# A Nanobody Against a DUF1284 Domain Protein: Reading an Interface Change by Change

A tryptophan on a helix marks this binding site. It is large, aromatic and within the binder's reach, with a phenylalanine nearby on the same face and polar loops around them. The target is a DUF1284 domain-containing protein from Rhizobium, and the binder is a nanobody. Every structure and every verdict on binding here was computed, and nothing was measured.

Target sequence: MVPVRLRGHHFLCVLTYRGYGYTEPFVENMTRLVGEIEAGRPVILCKGPDDICGGFTQHCRTVSDHDCGQPHTREMDQTAVEAINALVPVQSGEPFVMDAAMIAALRSGFADNSIRKACLRCSWSDFCTQIAREEYADVKLFET

Starting nanobody, the first parent sequence: EVQLVESGGGLVQAGGSLRLSCVASGIIEKYHMLAWYRQPPGNERDWVATIAGDNTLYADSVKGRFTVSRDNAKNTLYLQMNSLEPEDTATYYCWDYYRNIWGQGTLVTVSS

A model of the two together, with the target as the first chain:
């Protein structure tokens, strides 16, 4: 099975994902990918735009100034990889399955801010912080 | 250039209610992420509430008292504030996550 391509900081974003995003097609794509990850589809670390970015259509650019290819977004990816490397095998270069135990470990580090250095540059940071404070209520990946 | 304009602030007694509005000059779609922040006198801006699609989230200090909503046909974000406390005194700002723009703010003063 072809793995889901995830860039570094998206390993953090999936932890708090509750069905939100730039446009309805973006949300449909991200919700589908997260459901496939939960069902056991392997993930692989990629550099630059990933499969979640594939839902970032031209319409998204008309309602935001975001660009998935910008250098600061790649810096966020590297920062995220460095933070999560001890918890998930992202640096092996091999596909892996993100199971419930792995997600729980990431969520624990997310909740105590030990793996969130990349989020300091994210405008969504307060939103994601509150989801973690609510113990990940209504998330789409391994709902608790 | 898209602009956000807040209104509805004013002086209110503790226990009272206010409804704030934020009108955007650009299109707001269903999934557009919008927020209310507030800045108490002499302090940093604090997050209050976010709405994105059907998702709403609130800071613990306002949960159960404040309700964020929107009317996409009017490009307007609302904040209904009930059971106001003196600690809610602040300038309230709306913010568009996607365009990275702030409104100019509306002052809410809650007297004891």
């Amino acid at each position: 099975m072809v793995p889901v391509r995830l860039r570094g900081h998206h390993f953090l974003c999936v932890l708090t994902y509750r069905g939100y995003g730039y446009t309805e097609p973006f949300v449909e794509n991200m919700t589908r990918l997260v459901g496939e990850i939960e069902a056991g589809r392997p993930v692989i670390l990629c550099k630059g735009p990933d499969d979640i970015c594939g839902g970032f259509t031209q319409h998204c650019r008309t309602v935001s100034d975001h660009d998935c290819g910008q250098p600061h977004t790649r810096e966020m990816d590297q920062t995220a990889v460095e933070a999560i490397n001890a918890l998930v095998p992202v640096q092996s270069g091999e596909p892996f399955v993100m199971d419930a135990a792995m997600i729980a470990a990431l969520r624990s580090g997310f909740a105590d801010n030990s793996i969130r250095k990349a989020c300091l540059r994210c405008s969504w940071s307060d939103f994601c912080t509150q989801i973690a404070r609510e113990e990940y209520a209504d998330v789409k990946l391994f709902e608790t | 250039e898209v602009q956000l304009v807040e209104s509805g602030g004013g002086l209110v007694q503790a226990g009272g209610s206010l409804r704030l509005s934020c009108v955007a000059s650009g299109i707001i779609e269903k999934y557009h992420m919008l927020a209310w922040y507030r800045q108490p006198p002499g302090n940093e801006r604090d997050w209050v509430a976010t709405i994105a699609g059907d998702n709403t989230l609130y800071a613990d200090s306002v949960k159960g008292r404040f309700t964020v909503s929107r009317d996409n046909a009017k490009n307007t974000l609302y904040l209904q504030m009930n059971s106001l406390e003196p600690e809610d005194t602040a300038t309230y700002y709306c913010w568009d996550y996607y365009r990275n723009i702030w409104g100019q703010g509306t002052l809410v003063t809650v007297s004891s």

Residues are numbered sequentially along each chain, not by an antibody scheme. The tryptophan is W124 of the target and the phenylalanine is F127. In the starting model, the binder's M33 (CDR1) packed on both. Y97 and Y98 (CDR3) also reached W124, while T50 and L57 (CDR2) covered F127. Around this core, the binder's E29 hydrogen-bonded to the target's H59, D60 formed a salt bridge with R133, and K63 formed one with E134.

Each mutant below carried one change to the parent sequence, the best design up to that point.

## CDR2 at the R18 loop

The first change was N55→R. In the parent sequence, N55 of the binder packed on the target's R18 and hydrogen-bonded to both its side chain and its backbone. Versus the parent sequence, the N55→R mutant was probably the weaker binder, so N55 stayed. The model did not settle on a clear position for the new side chain. A likely reason is charge: arginine brings a second positive group towards R18, where asparagine is neutral.

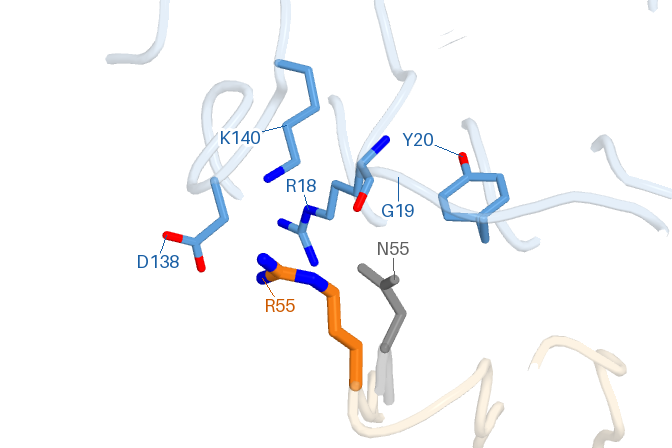
Close-up of N55→R, with the old side chain in gray, the new one in orange and target residues, including R18, G19 and Y20, in blue. Dashes in these pictures mark polar contacts in a single prediction; the description keeps to bonds found in a majority of the models.

## CDR3 at Y22 and S64

The next change was Y98→Q. The binder's Y98 packed on G21, Y22, S64 and W124 of the target and hydrogen-bonded to the backbone of G21 and Y22, while its own backbone paired with that of D65. The change likely made the binder much tighter than the parent sequence, and Q98 was carried forward. Q98 kept the pairing with D65, the packing on Y22 and S64 and a side-chain hydrogen bond to the backbone of G21. It gave up W124, and its backbone gained a hydrogen bond to S64. A smaller, polar amide probably suits this backbone-rich spot better than a bulky ring.

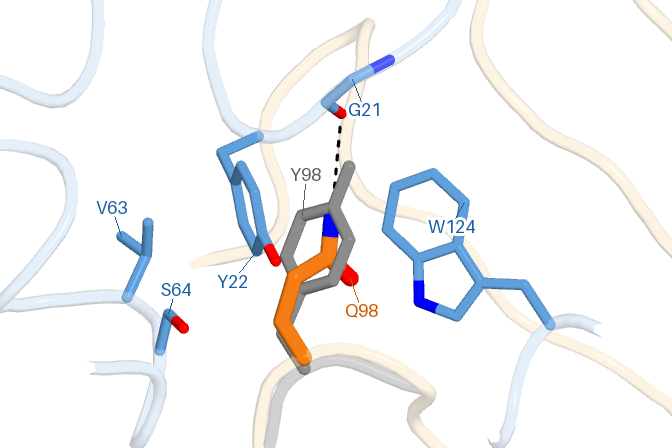
Close-up of Y98→Q beside the target's G21, Y22, V63, S64 and W124.

## CDR2 along the F127 helix

L57→Y came next. The binder's L57 packed on F127, Q130 and I131 of the target helix. By the computation, the change appeared to compromise binding severely, and L57 was retained. Y57 had no reliably modelled position, so its contacts cannot be described. Tyrosine's greater size may simply have been too much for the space.

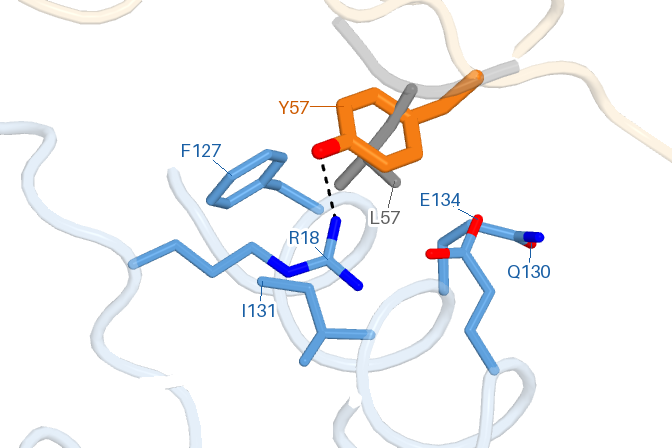
Close-up of L57→Y near the target's F127, Q130 and I131.

G53→D altered a CDR2 residue with no steady contact with the target. As a variant of the parent sequence, it was predicted to be a far weaker binder, and G53 remained. D53 made no steady contact either, but other parts of the binder lost theirs: H32 left V63, A52 left F127, and N55 lost its hydrogen bond to the R18 side chain. Glycine has no side chain, so adding a charged one may have disturbed the loop, though the contacts show this only indirectly.

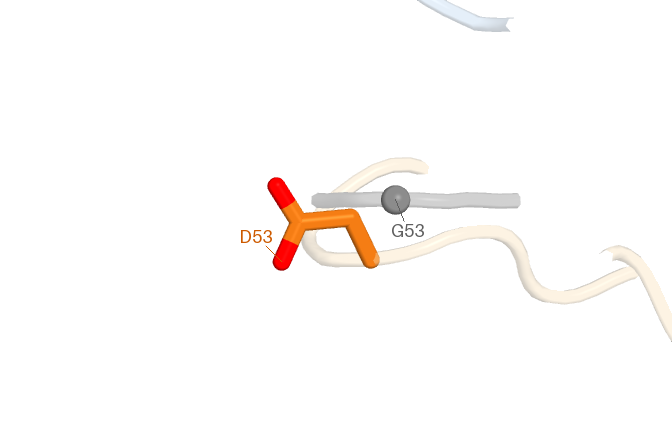
Close-up of G53→D, where no target residue lies close enough to be drawn.

L57→V returned to the residue packed on F127, Q130 and I131. In silico, the change should raise affinity for the target, and V57 joined the parent sequence. V57 still packed on F127 and Q130 but no longer reached I131. Elsewhere, Q98 exchanged its hydrogen bond to the backbone of G21 for one to the backbone of V63, while M33 lost Y20 and R99 lost V63. A shorter greasy side chain may fit better here, but the contact changes alone do not explain the gain.

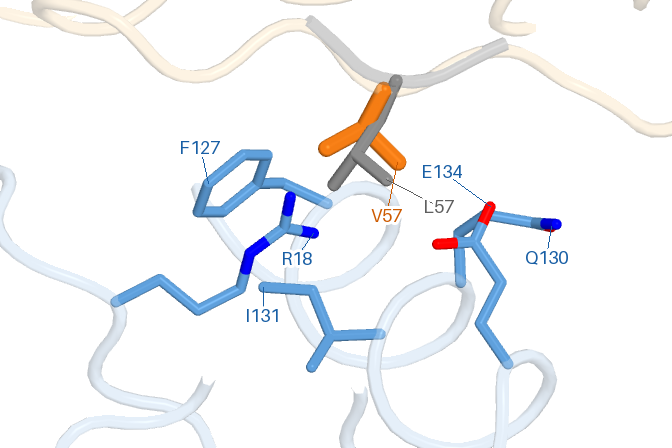
Close-up of L57→V near the target's F127, Q130 and I131.

## CDR1 at E24, CDR3 at W124 and S64

Y31→E moved the work to CDR1, where the binder's Y31 packed on T23, E24 and V27 of the target. Versus the parent sequence, the mutant was probably a much weaker binder, and Y31 stayed. E31 touched the same three residues, but its negative charge sat close to that of E24. Repulsion is the likely reason, together with the loss of the aromatic ring.

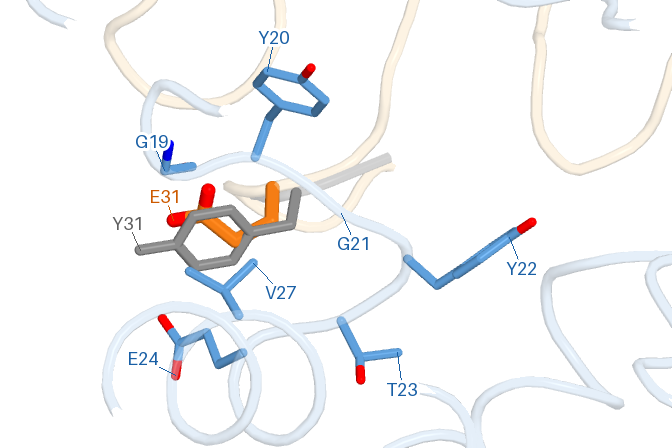
Close-up of Y31→E near the target's T23, E24 and V27.

Y97→H changed a CDR3 residue that packed on the target's S123 and W124. It likely made the binder looser than the parent sequence, so Y97 was kept. H97 held both contacts and even added a hydrogen bond to S123, while N55 came to pack on F127. The contacts therefore do not account for the loss; histidine's smaller, more polar ring may be a poorer partner for W124.

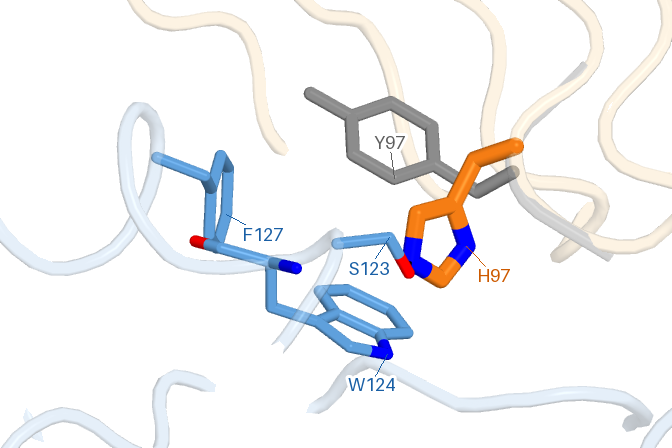
Close-up of Y97→H beside the target's S123, W124 and F127.

Q98→N shortened the side chain at the CDR3 position that packed on Y22 and S64 and hydrogen-bonded to the backbone of V63. By the computation, the change appeared to boost binding, and N98 entered the parent sequence. N98 kept the packing and the backbone bonds to S64 and D65, and its side chain now hydrogen-bonded to the backbone of both Y22 and V63. M33 exchanged F127 for G21. The shorter amide probably fits this polar spot more closely.

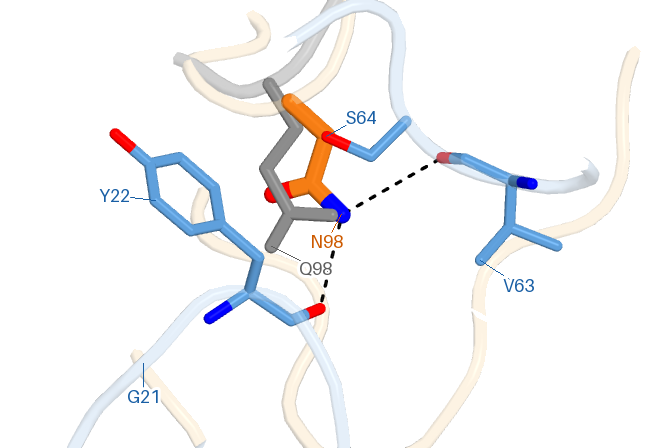
Close-up of Q98→N beside the target's G21, Y22, V63 and S64.

Y31→H again replaced the tyrosine packed on T23, E24 and V27. As a variant of the parent sequence, it was predicted to be a far weaker binder of the target, and it was not adopted. H31 kept all three contacts and gained a hydrogen bond to E24, but N98 lost its packing on Y22, and M33 moved from G21 to F127. Histidine's smaller ring may fill the site less well than tyrosine's.

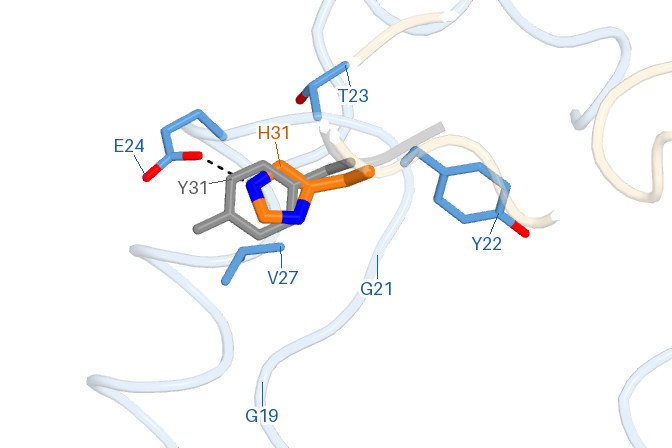
Close-up of Y31→H near the target's T23, E24 and V27.

Y31→R put a long, positively charged side chain in place of the same tyrosine, facing the same three target residues. In silico, the change should lower affinity for the target substantially, and Y31 stayed. R31 had no dependable position in the model. Its charge is opposite to that of E24, yet any attraction evidently did not make up for the missing aromatic ring.

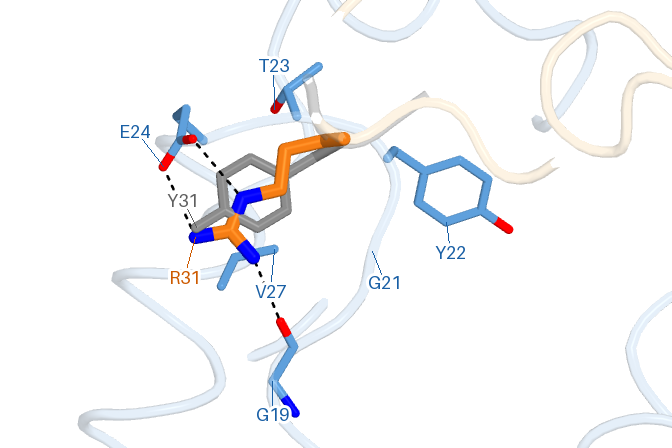
Close-up of Y31→R near the target's T23, E24 and V27.

Y97→R replaced the CDR3 tyrosine packed on S123 and W124. Versus the parent sequence, the mutant was probably a much weaker binder, and Y97 remained. R97 formed a salt bridge with D65 and a hydrogen bond to S123, but no longer packed on W124. M33 also lost G21, although A52 gained W124 and N55 gained F127. The new polar bonds probably did not repay the lost aromatic packing.

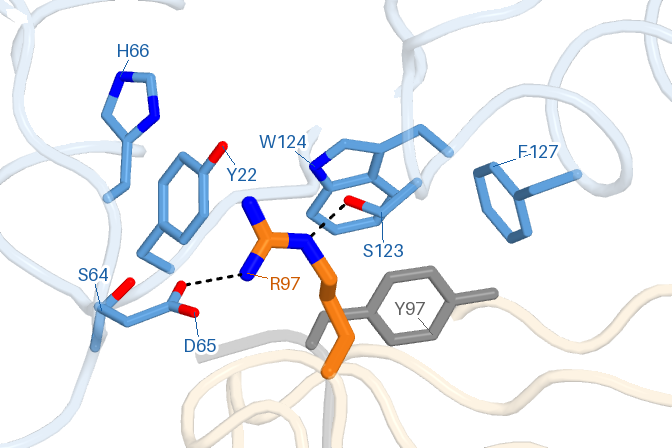
Close-up of Y97→R near the target's D65, S123 and W124.

N98→T tested a small hydroxyl side chain where N98 packed on Y22 and S64 and hydrogen-bonded to the backbone of Y22 and V63. It likely made the binder much looser than the parent sequence, and N98 stayed. T98 kept its backbone bond to S64 and packed on V63, but lost the side-chain hydrogen bonds and the backbone pairing with D65. Threonine is polar but lacks the amide group, which probably matters here.

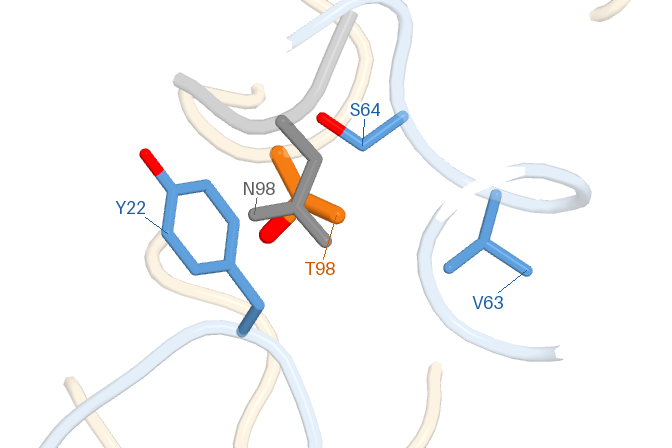
Close-up of N98→T beside the target's Y22, V63 and S64.

Y31→N placed a small amide where the tyrosine had packed on T23, E24 and V27. By the computation, the change appeared to compromise binding severely, and it was set aside. N31 still packed on T23 and E24 but lost V27, while M33 gained F127. The likely cause is the loss of a large aromatic surface.

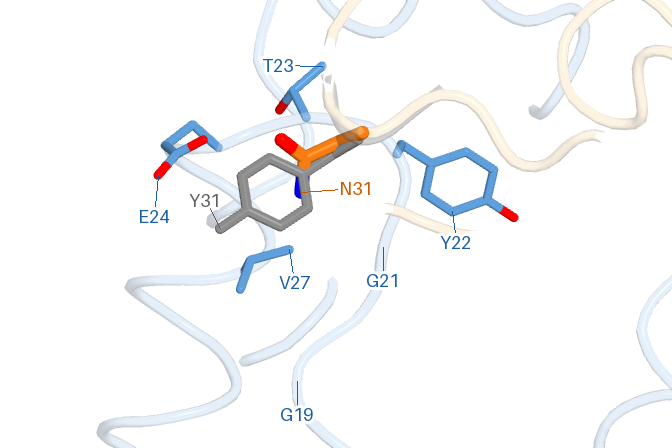
Close-up of Y31→N near the target's T23, E24 and V27.

Y31→S cut the same side chain down further, with the same three packing contacts at stake. As a variant of the parent sequence, it was predicted to be a far weaker binder of the target, and Y31 was kept. The model gave S31 no trustworthy position. Serine is too small to replace the tyrosine's packing, which is the simplest explanation.

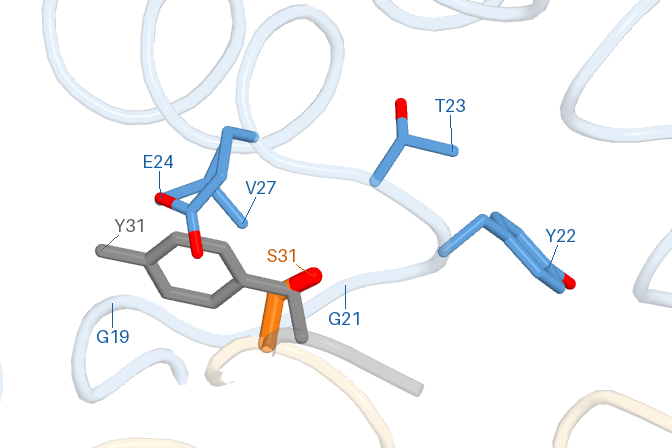
Close-up of Y31→S near the target's T23, E24 and V27.

N98→Y put a tyrosine where the asparagine hydrogen-bonded to the backbone of Y22 and V63. In silico, the change should lower affinity for the target markedly, and N98 remained. Y98 packed on G21, Y22, S64 and W124, kept its backbone bonds to S64 and D65, and hydrogen-bonded to the backbone of G21. The bonds to Y22 and V63 were gone, as was N55's bond to the R18 side chain. More packing did not help, probably because the ring is too bulky for this polar spot.

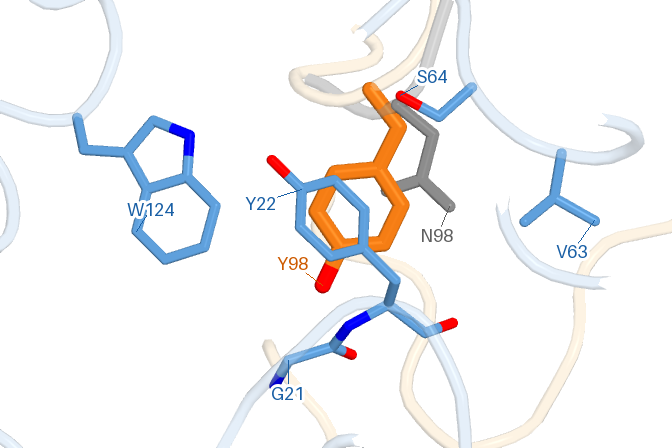
Close-up of N98→Y beside the target's G21, Y22, V63, S64 and W124.

N98→K exchanged the same asparagine, with its packing on Y22 and S64, for a long, charged side chain. Versus the parent sequence, the mutant was probably a much weaker binder, and N98 was retained. K98 packed on Y22 and T23 but lost every hydrogen bond made by N98. E29's bond to H59 and N55's bond to the R18 side chain disappeared too. Lysine's length and charge probably suit this spot poorly.

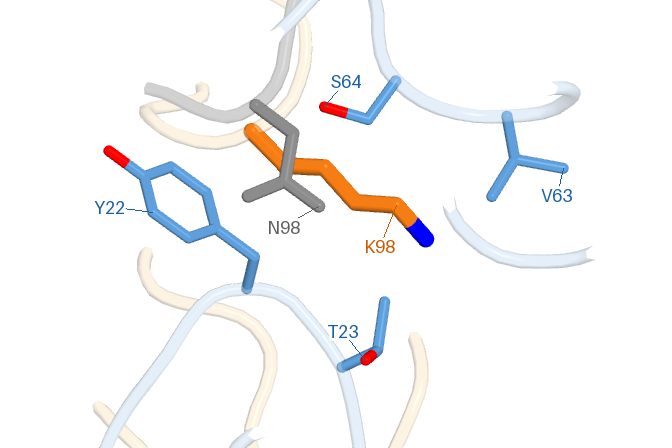
Close-up of N98→K beside the target's Y22, T23, V63 and S64.

## The finished interface

The best design overall was the parent sequence carrying V57 and N98, predicted to bind far more strongly than the starting nanobody.

Final nanobody: EVQLVESGGGLVQAGGSLRLSCVASGIIEKYHMLAWYRQPPGNERDWVATIAGDNTVYADSVKGRFTVSRDNAKNTLYLQMNSLEPEDTATYYCWDYNRNIWGQGTLVTVSS

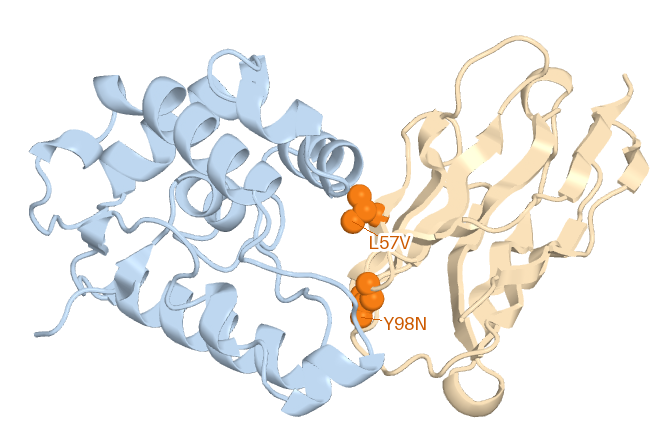
The whole final complex, with the target in pale blue, the binder in pale orange and the side chains that differ from the start as orange spheres.

## What this target wants from a binder

The predictions favor a compact amide at binder position 98, facing the backbone of Y22 and V63 and the residues S64 and D65. Asparagine ranked above glutamine, and glutamine above tyrosine; threonine, tyrosine and lysine all fell far below asparagine. Polarity alone is not enough there, and neither is extra packing.

At position 31, against T23, E24 and V27, they favor tyrosine. Negative, positive and small polar replacements all did much worse, as did histidine, even with a hydrogen bond to E24. At position 97, tyrosine against S123 and W124 is again preferred, and new polar bonds did not compensate for replacing it.

Along the F127 helix, position 57 favors a small aliphatic side chain, with valine ahead of leucine and tyrosine far behind. Asparagine at 55 suits R18 better than arginine does, and glycine at 53 is best left alone, at least in place of aspartate. These two lessons rest on one change each.

The polar rim, where E29 meets H59, D60 meets R133 and K63 meets E134, was never altered directly. It is sensible to keep, but its contribution remains untested. Overall, the predictions favor aromatic packing at 31 and 97, a short amide at 98 and a compact greasy contact at 57, and they warn against judging a change by its number of new bonds.